# Designing a minibinder for ribosomal protein bS6

The target is small ribosomal subunit protein bS6 from a Halanaerobiaceae bacterium.

Target sequence: MTRLYETAFVLRPDLEEEARDALLERIKGIITDNQGEIVEVDVWGNKKLAYEINKYDTGFYVIMTFKGGTALVKELERNFRILDGVLRSLVINKEG

Starting binder sequence: PSVPAEILRIEGVEGVKEADDDPPGHRSFLIRAYKAEEVAERVVRFLRRRLGLSEDVPIHTSISRSPKDQSPEGPAIIEIHVPLDQ

In silico complex, binder last:
């Protein structure tokens, strides 16, 4: 059963642009290789965090909307846990 | 229930994920929401109560938005960093 999902993920800010773009294409490939369809990719880019205390930092934010089954979501989440350049990830079922 | 599962029940939270051990010394939560300032306030208040944190303990929040929609009502990502319990 195919449903509409959204994933938000944050890539390490210290990746060179070429490495970051390759990682983004790899994440897209996980979706398409697992019978998913990418509906929208919304690149928010580097976002600076404001701290009163020293620090943290930036991340490169990407939001993707895609269609797929639960098996795709499990595979995507598994890859987010092991891909070195992914700091944060979140997958939401938009249909419910 | 787990802390992320309880956060997901808070009004306005569309999704939540706790990050593994990053940054060091903190628990970190990634939250998808609209009206993110209101939602962040609710989540911070919940976390202080749930984890027993006094107002003196700093909780760091950030809100990120699409460059194409910076409105307070638009889609946002909230990141919350809470000191580890010790």
């Amino acid at each position: 059963m195919t449903r509409l999902y959204e994933t938000a993920f944050v890539l390490r800010p210290d990746l060179e642009e070429e490495a970051r773009d390759a990682l983004l294409e790899r994440i897209k490939g996980i979706i398409t290789d697992n019978q998913g369809e990418i509906v929208e990719v919304d690149v928010w880019g580097n976002k600076k965090l404001a701290y009163e205390i020293n620090k943290y930092d930036t991340g490169f934010y990407v939001i993707m909307t895609f269609k797929g089954g639960t098996a795709l979501v499990k595979e995507l989440e598994r890859n987010f846990r092991i891909l070195d350049g992914v700091l944060r990830s979140l997958v939401i079922n938009k249909e419910g | 229930p787990s802390v992320p599962a309880e956060i997901l029940r808070i009004e306005g939270v569309e999704g939540v994920k706790e990050a593994d051990d990053d940054p060091p010394g903190h628990r970190s939560f990634l939250i998808r929401a609209y009206k993110a300032e209101e939602v962040a306030e609710r989540v911070v208040r919940f976390l202080r109560r749930r984890l027993g944190l006094s107002e003196d303990v700093p909780i760091h929040t950030s809100i990120s938005r699409s460059p194409k929609d910076q409105s307070p009502e638009g889609p946002a990502i909230i990141e919350i960093h809470v000191p580890l319990d010790q």

Every structure and binding effect described here is a computational prediction, not a measurement.

## Step 1: E11P

Q: Binder E11 sits in a loop and has no lasting contact with the target. Do you think E11P pushes predicted affinity up or down?

A: Up, and E11P enters the baseline. The proline makes no lasting contact either, but binder E14 and D21 gain salt bridges to target K94 and R88, while binder D22 loses its backbone hydrogen bond to R88. Proline may stiffen the loop and help position these charges indirectly.

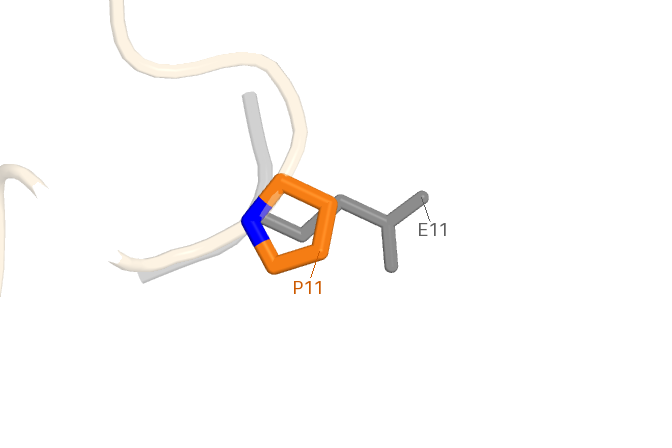
Close-up of E11P, with the old side chain gray and the new one orange; target residues, blue in these views, are too distant to appear here. Only one of the repeated predictions is pictured each time, with dashes for its possible hydrogen bonds; the text follows the consensus of the predictions, so the two can differ.

## Step 2: K17G

Q: Binder K17, in strand 1, rests against target L90. Does the K17G variant retain less predicted affinity than the baseline?

A: Yes, far less. Glycine only grazes target S89 and L90. Binder L30 picks up contact with L90, but both new salt bridges disappear. Lysine's long hydrocarbon stem probably covers the leucine, and glycine may also loosen the strand.

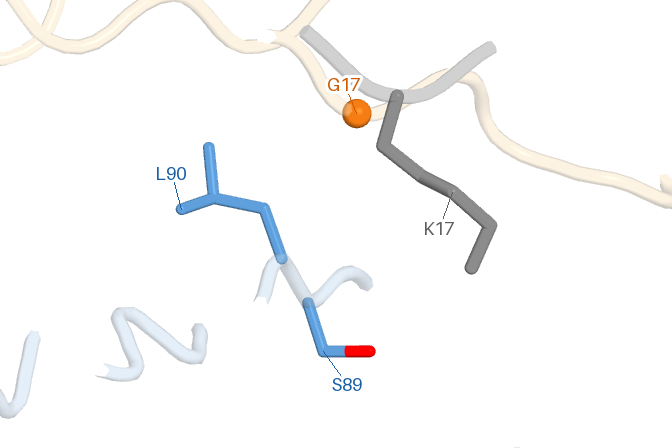
Close-up of K17G with target S89 and L90.

## Step 3: D21Q

Q: Binder D21, in a loop, forms a salt bridge with target R88. Say whether D21Q raises predicted binding.

A: It doesn't; it lowers it. Position 21 now has a backbone hydrogen bond to R88, and binder K17 gains a hydrogen bond to target S89. These apparently cannot make up for the lost charge pair.

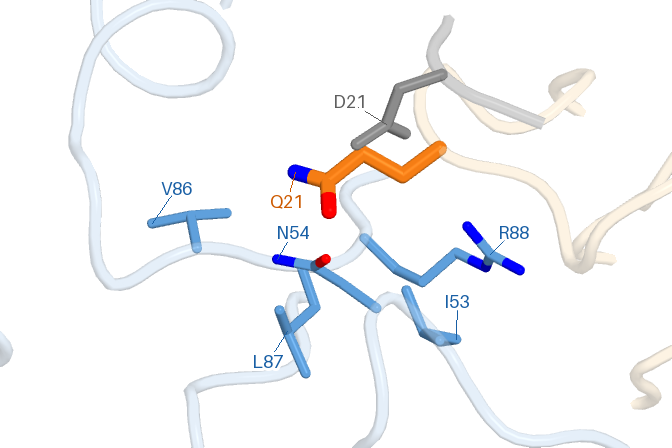
Close-up of D21Q with target I53, N54, V86, L87 and R88.

## Step 4: S66I

Q: The binder's loop residue S66 hydrogen-bonds to target D42 and lies against target W44. Is the S66I variant predicted to bind less well than the baseline?

A: Yes, much less well. No reliable bound arrangement emerges, so there are no new contacts to interpret. Isoleucine lacks serine's hydroxyl, and its branched bulk may crowd this spot.

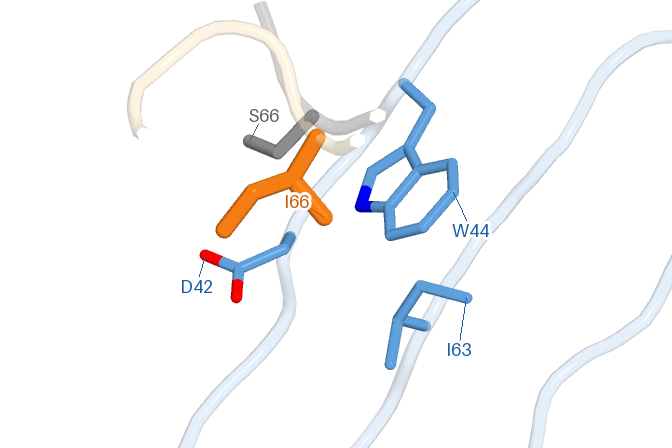
Close-up of S66I with target D42, W44 and I63.

## Step 5: R32V

Q: Binder R32, in strand 2, forms a salt bridge with target E6 and leans on target I92. Compare R32V with the baseline: which is predicted to bind more tightly?

A: The baseline, by a wide margin. Valine touches target L90 and I92 but cannot pair with E6, and binder A19 and L30 lose contact with target R88 and S89. Arginine's reach and positive charge seem to matter more than added hydrophobic contact.

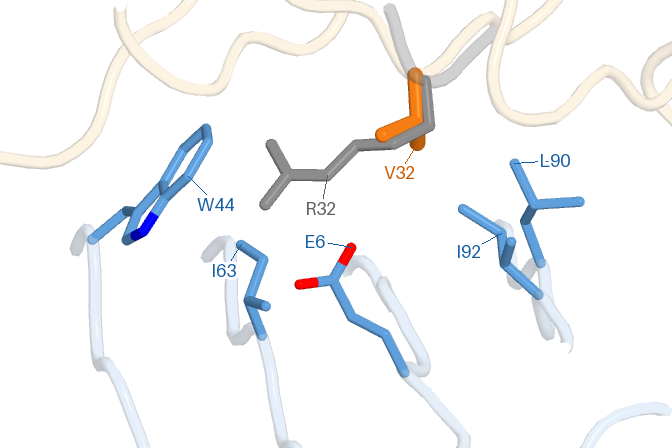
Close-up of R32V with target E6, W44, I63, L90 and I92.

## Step 6: S64E

Q: Binder S64, in strand 3, touches target W44. Would you expect S64E to move predicted affinity up or down?

A: Neither direction, it seems, so the baseline stays. Glutamate keeps the W44 contact and reaches target K47, though without a salt bridge. Binder E79 loses its hydrogen bond to the backbone of target A50. The position appears to have room for a longer side chain without rewarding this one.

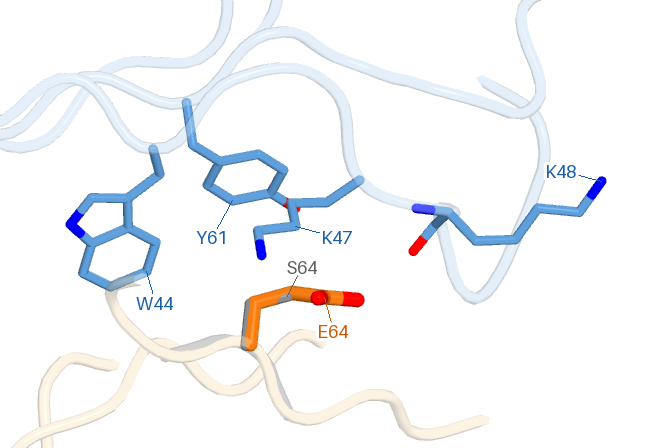
Close-up of S64E with target W44, K47, K48 and Y61.

## Step 7: S66P

Q: Binder S66 offers a hydrogen bond to target D42 and contact with target W44. Does S66P leave less predicted affinity than the baseline has?

A: Yes, it leaves less. Proline still meets W44 but cannot hydrogen-bond to D42. Despite some new contacts elsewhere, the salt bridges to target K94 and R88 vanish. The missing hydroxyl is a likely cause, perhaps compounded by a constrained loop.

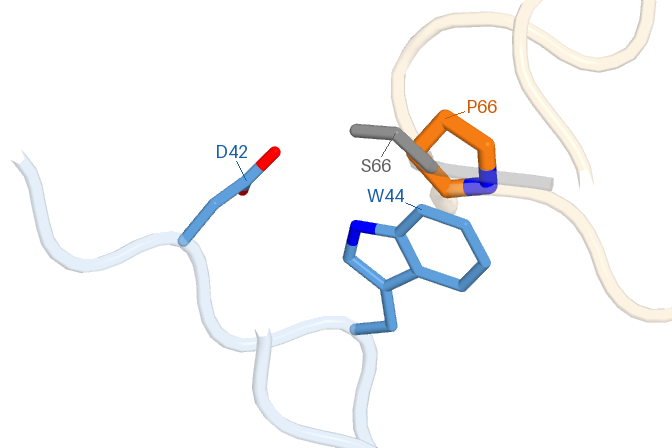
Close-up of S66P with target D42 and W44.

## Step 8: G15N

Q: Binder G15, in strand 1, just brushes target L90 and I92. Say whether G15N strengthens modelled binding.

A: It doesn't; it weakens it greatly. Asparagine settles against I92, and binder E79 loses its hydrogen bond to target A50. A polar amide may be unwelcome beside these hydrophobic residues, or the strand may need a shape that glycine adopts more easily.

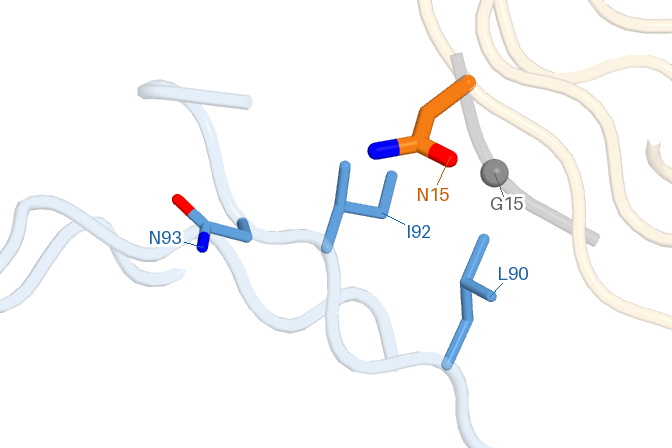
Close-up of G15N with target L90, I92 and N93.

## Step 9: D21P

Q: Binder D21 pairs its negative charge with target R88. Is the D21P variant expected to bind less well than the baseline?

A: Yes, less well. Proline has no lasting target contact, and binder K17 trades its contact with target L90 for hydrogen bonds to target S89. Both replacements at 21 remove the charge, which suggests that the salt bridge is valuable.

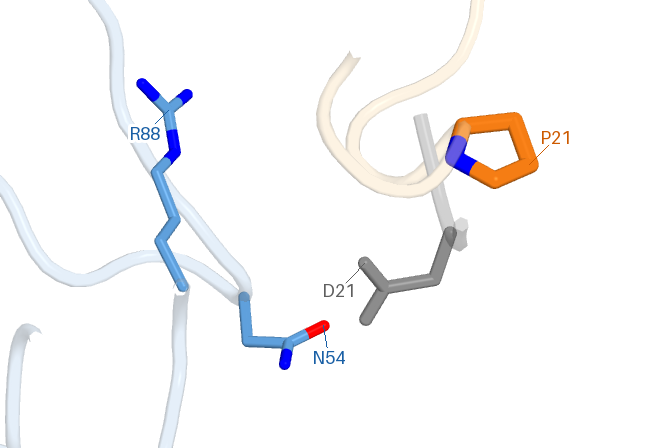
Close-up of D21P with target N54 and R88.

## Step 10: R32N

Q: Binder R32 reaches both E6 and I92 on the target. Between R32N and the baseline, which has the tighter predicted binding?

A: The baseline, by far. The variant yields no trustworthy docked structure. Asparagine is polar but, like valine, short and uncharged, so polarity alone probably cannot stand in for arginine.

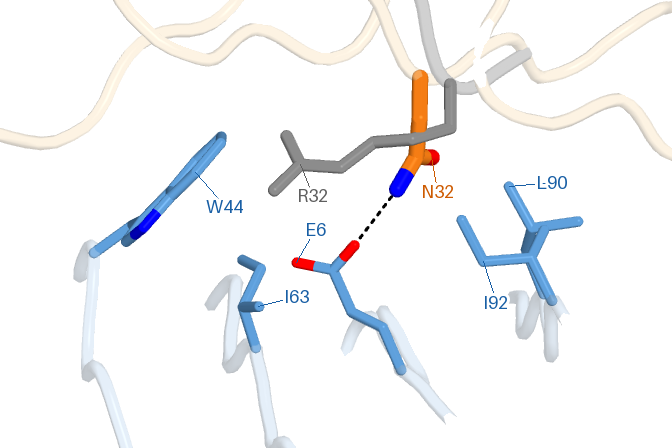
Close-up of R32N with target E6, W44, I63, L90 and I92.

## Step 11: I31M

Q: Binder I31, in strand 2, makes only glancing contact with target L90. Which way do you think I31M pushes predicted affinity?

A: Down. Methionine touches L90 just as lightly. Nearby contacts shift, with binder K17 leaving L90 and binder R32 meeting target W44. Direct contact does not explain the loss; a beta-branched isoleucine may simply support the strand better.

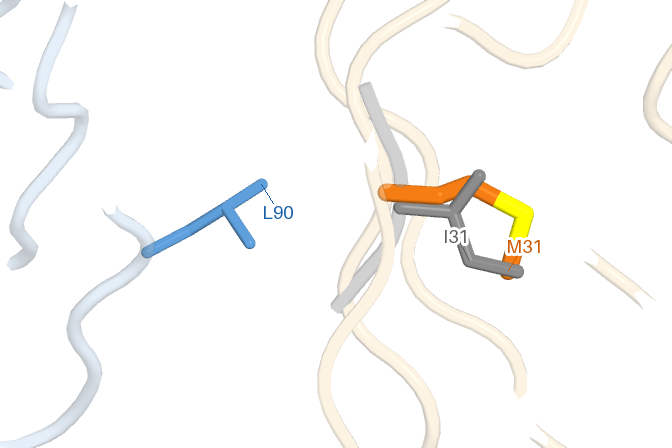
Close-up of I31M with target L90.

## Step 12: S66A

Q: Binder S66 lies beside target W44, hydrogen-bonded to target D42. Does the S66A variant retain less computed affinity than the baseline?

A: Yes, it retains less. Alanine keeps the W44 contact, and only the bond to D42 disappears. Since this replacement removes just the hydroxyl, it is the clearest sign that the hydrogen bond contributes.

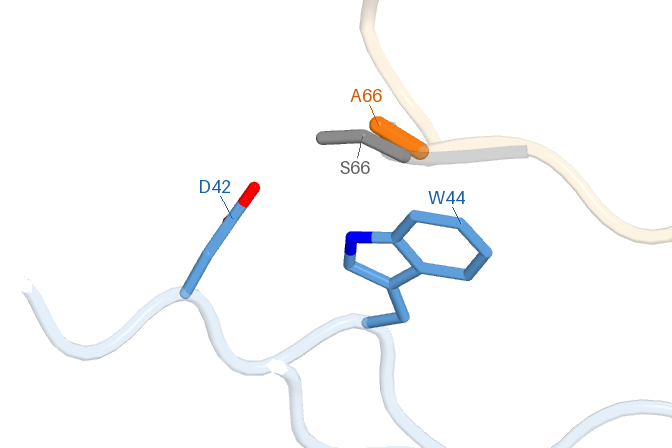
Close-up of S66A with target D42 and W44.

## Step 13: S66R

Q: Binder S66 engages the acidic target D42 and the aromatic target W44. Say whether S66R raises predicted binding.

A: It doesn't; it lowers it. Arginine forms a salt bridge with D42 and still touches W44, but binder S64 loses W44 and binder E14 loses target K94. The long side chain may displace its surroundings. Taken together, the replacements at 66 suggest a need for both small size and hydrogen bonding.

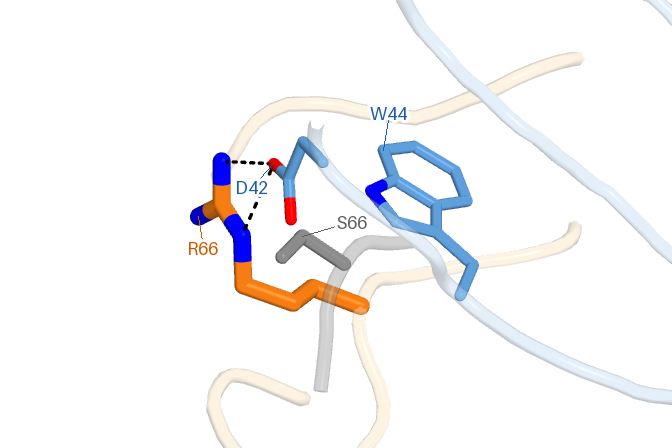
Close-up of S66R with target D42 and W44.

## Step 14: H60I

Q: Binder H60, in strand 3, sits against target Y51. Is the H60I variant predicted to bind less well than the baseline?

A: Yes, less well. Isoleucine touches target A50 as well as Y51, and binder H26 gains a hydrogen bond to Y51, but the salt bridge to target K94 is lost. Histidine's flat ring may suit the tyrosine better, though the contacts do not settle this.

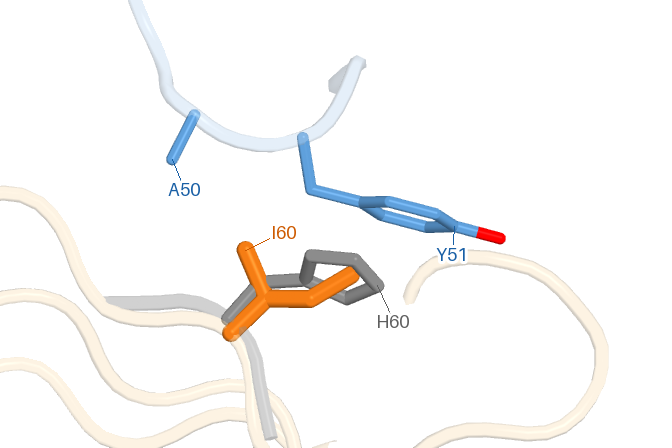
Close-up of H60I with target A50 and Y51.

## Step 15: E79G

Q: Binder E79, in strand 4, lies against target L49 and A50 and hydrogen-bonds to the A50 backbone. Compare E79G with the baseline: which is predicted to bind more tightly?

A: The E79G variant, by a large margin, and it becomes the baseline. Glycine hardly reaches A50, while binder S28 now touches target Y51 and hydrogen-bonds to it. Removing a bulky, charged group may let this largely nonpolar target loop sit closer. The glutamate seems to cost more than its hydrogen bond returns.

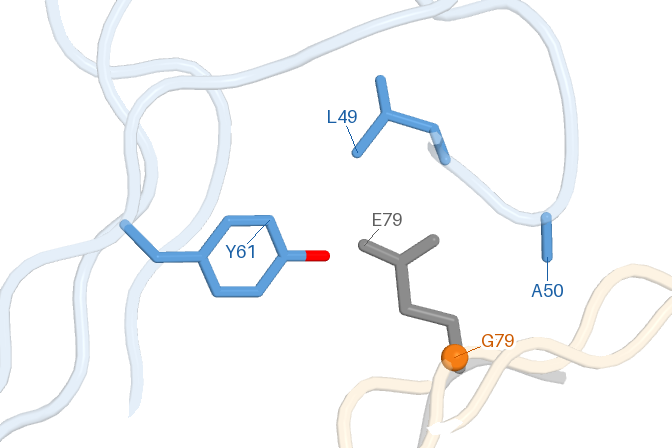
Close-up of E79G with target L49, A50 and Y61.

## Step 16: P83I

Q: Binder P83, in strand 4, has no persistent target contact. In your view, does P83I send predicted affinity up or down?

A: Up, and P83I joins the baseline. Isoleucine meets target Y51, as do binder H26 and H60, while binder S28 gives up its Y51 contacts. The gain plausibly comes from enclosing the tyrosine ring, and isoleucine also suits a strand better than proline does.

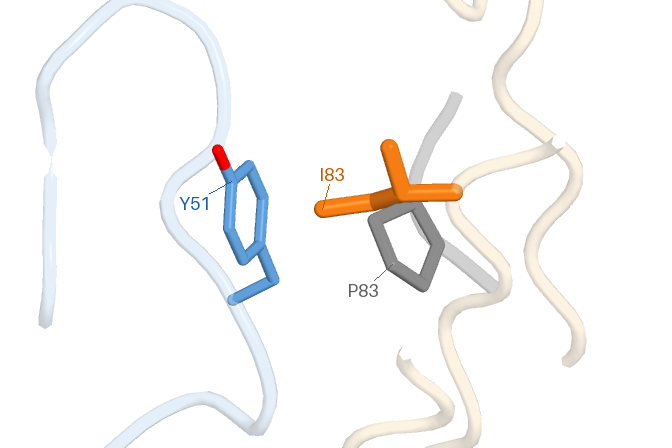
Close-up of P83I with target Y51.

## Step 17: S28G

Q: Binder S28, in strand 2, now only skims target R88. Does the S28G variant hold less predicted affinity than the baseline?

A: No, it holds about the same, and the baseline is unchanged. Glycine makes no lasting target contact. With target Y51 covered by other residues, the serine seems to contribute little.

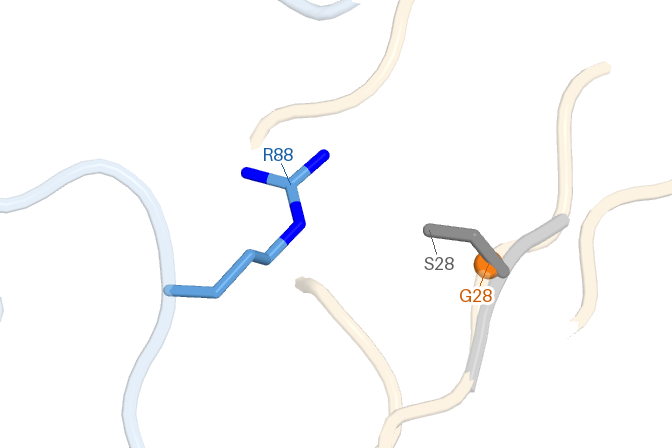
Close-up of S28G with target R88.

## Step 18: E14K

Q: Binder E14, in strand 1, forms a salt bridge with target K94. Say whether E14K improves predicted binding.

A: It doesn't; binding is about flat, and the baseline keeps E14. Lysine loses the bridge and only grazes target I92. Tolerance of a reversed charge suggests that this pair adds little, so its loss probably does not explain the earlier declines.

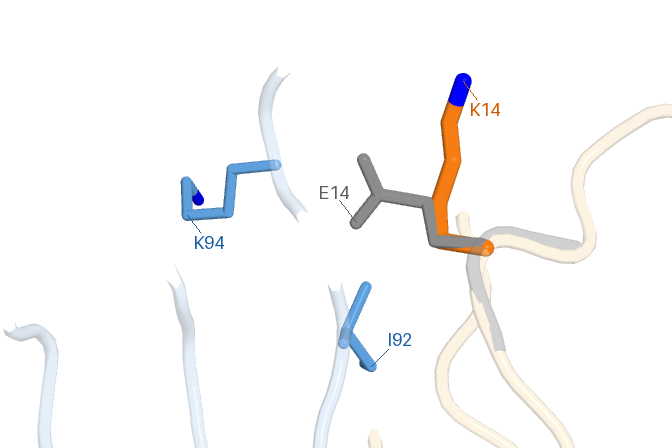
Close-up of E14K with target I92 and K94.

## The resulting design

The best design carries E11P, E79G and P83I. Its predicted binding is far better than that of the starting binder, and its interface is modelled with confidence.

Final binder sequence: PSVPAEILRIPGVEGVKEADDDPPGHRSFLIRAYKAEEVAERVVRFLRRRLGLSEDVPIHTSISRSPKDQSPEGPAIIGIHVILDQ

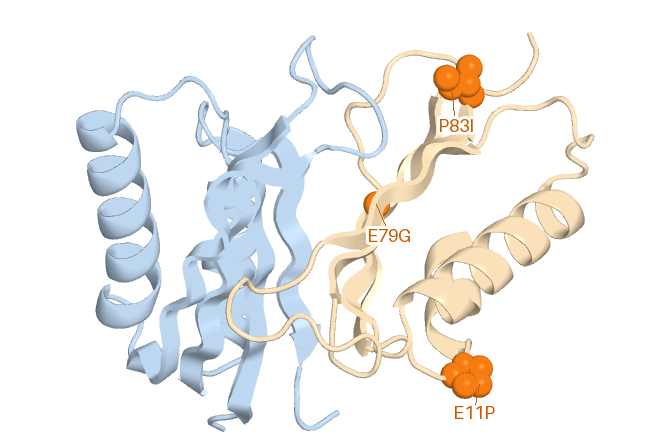
The whole final complex, with the target pale blue, the binder pale orange and the side chains that differ from the start as orange spheres.

## What this target wants from a binder

Along the target's strands, the predictions favor specific partners: a long, positive R32 for target E6 and I92, an acidic D21 for target R88, K17 lying over target L90, and a small, hydroxyl-bearing S66 for target D42 and W44. Binder S64, P67 and I77 also cover W44.

At the target's L49 to Y51 loop, they favor clearance and ring contact: glycine at binder position 79, with binder H26, H60, H81 and I83 around Y51. Binder P11, G15 and I31 are favored despite little or no direct contact, possibly because they shape the binder. Positions 14, 28 and 64 each tolerate the one replacement tried.

The predictions argue against removing the charge at binder positions 21 or 32, stripping the side chain from 17, putting asparagine at 15, enlarging 66 or removing its hydroxyl, and keeping glutamate at 79. A new contact, even a salt bridge, does not by itself mean tighter predicted binding.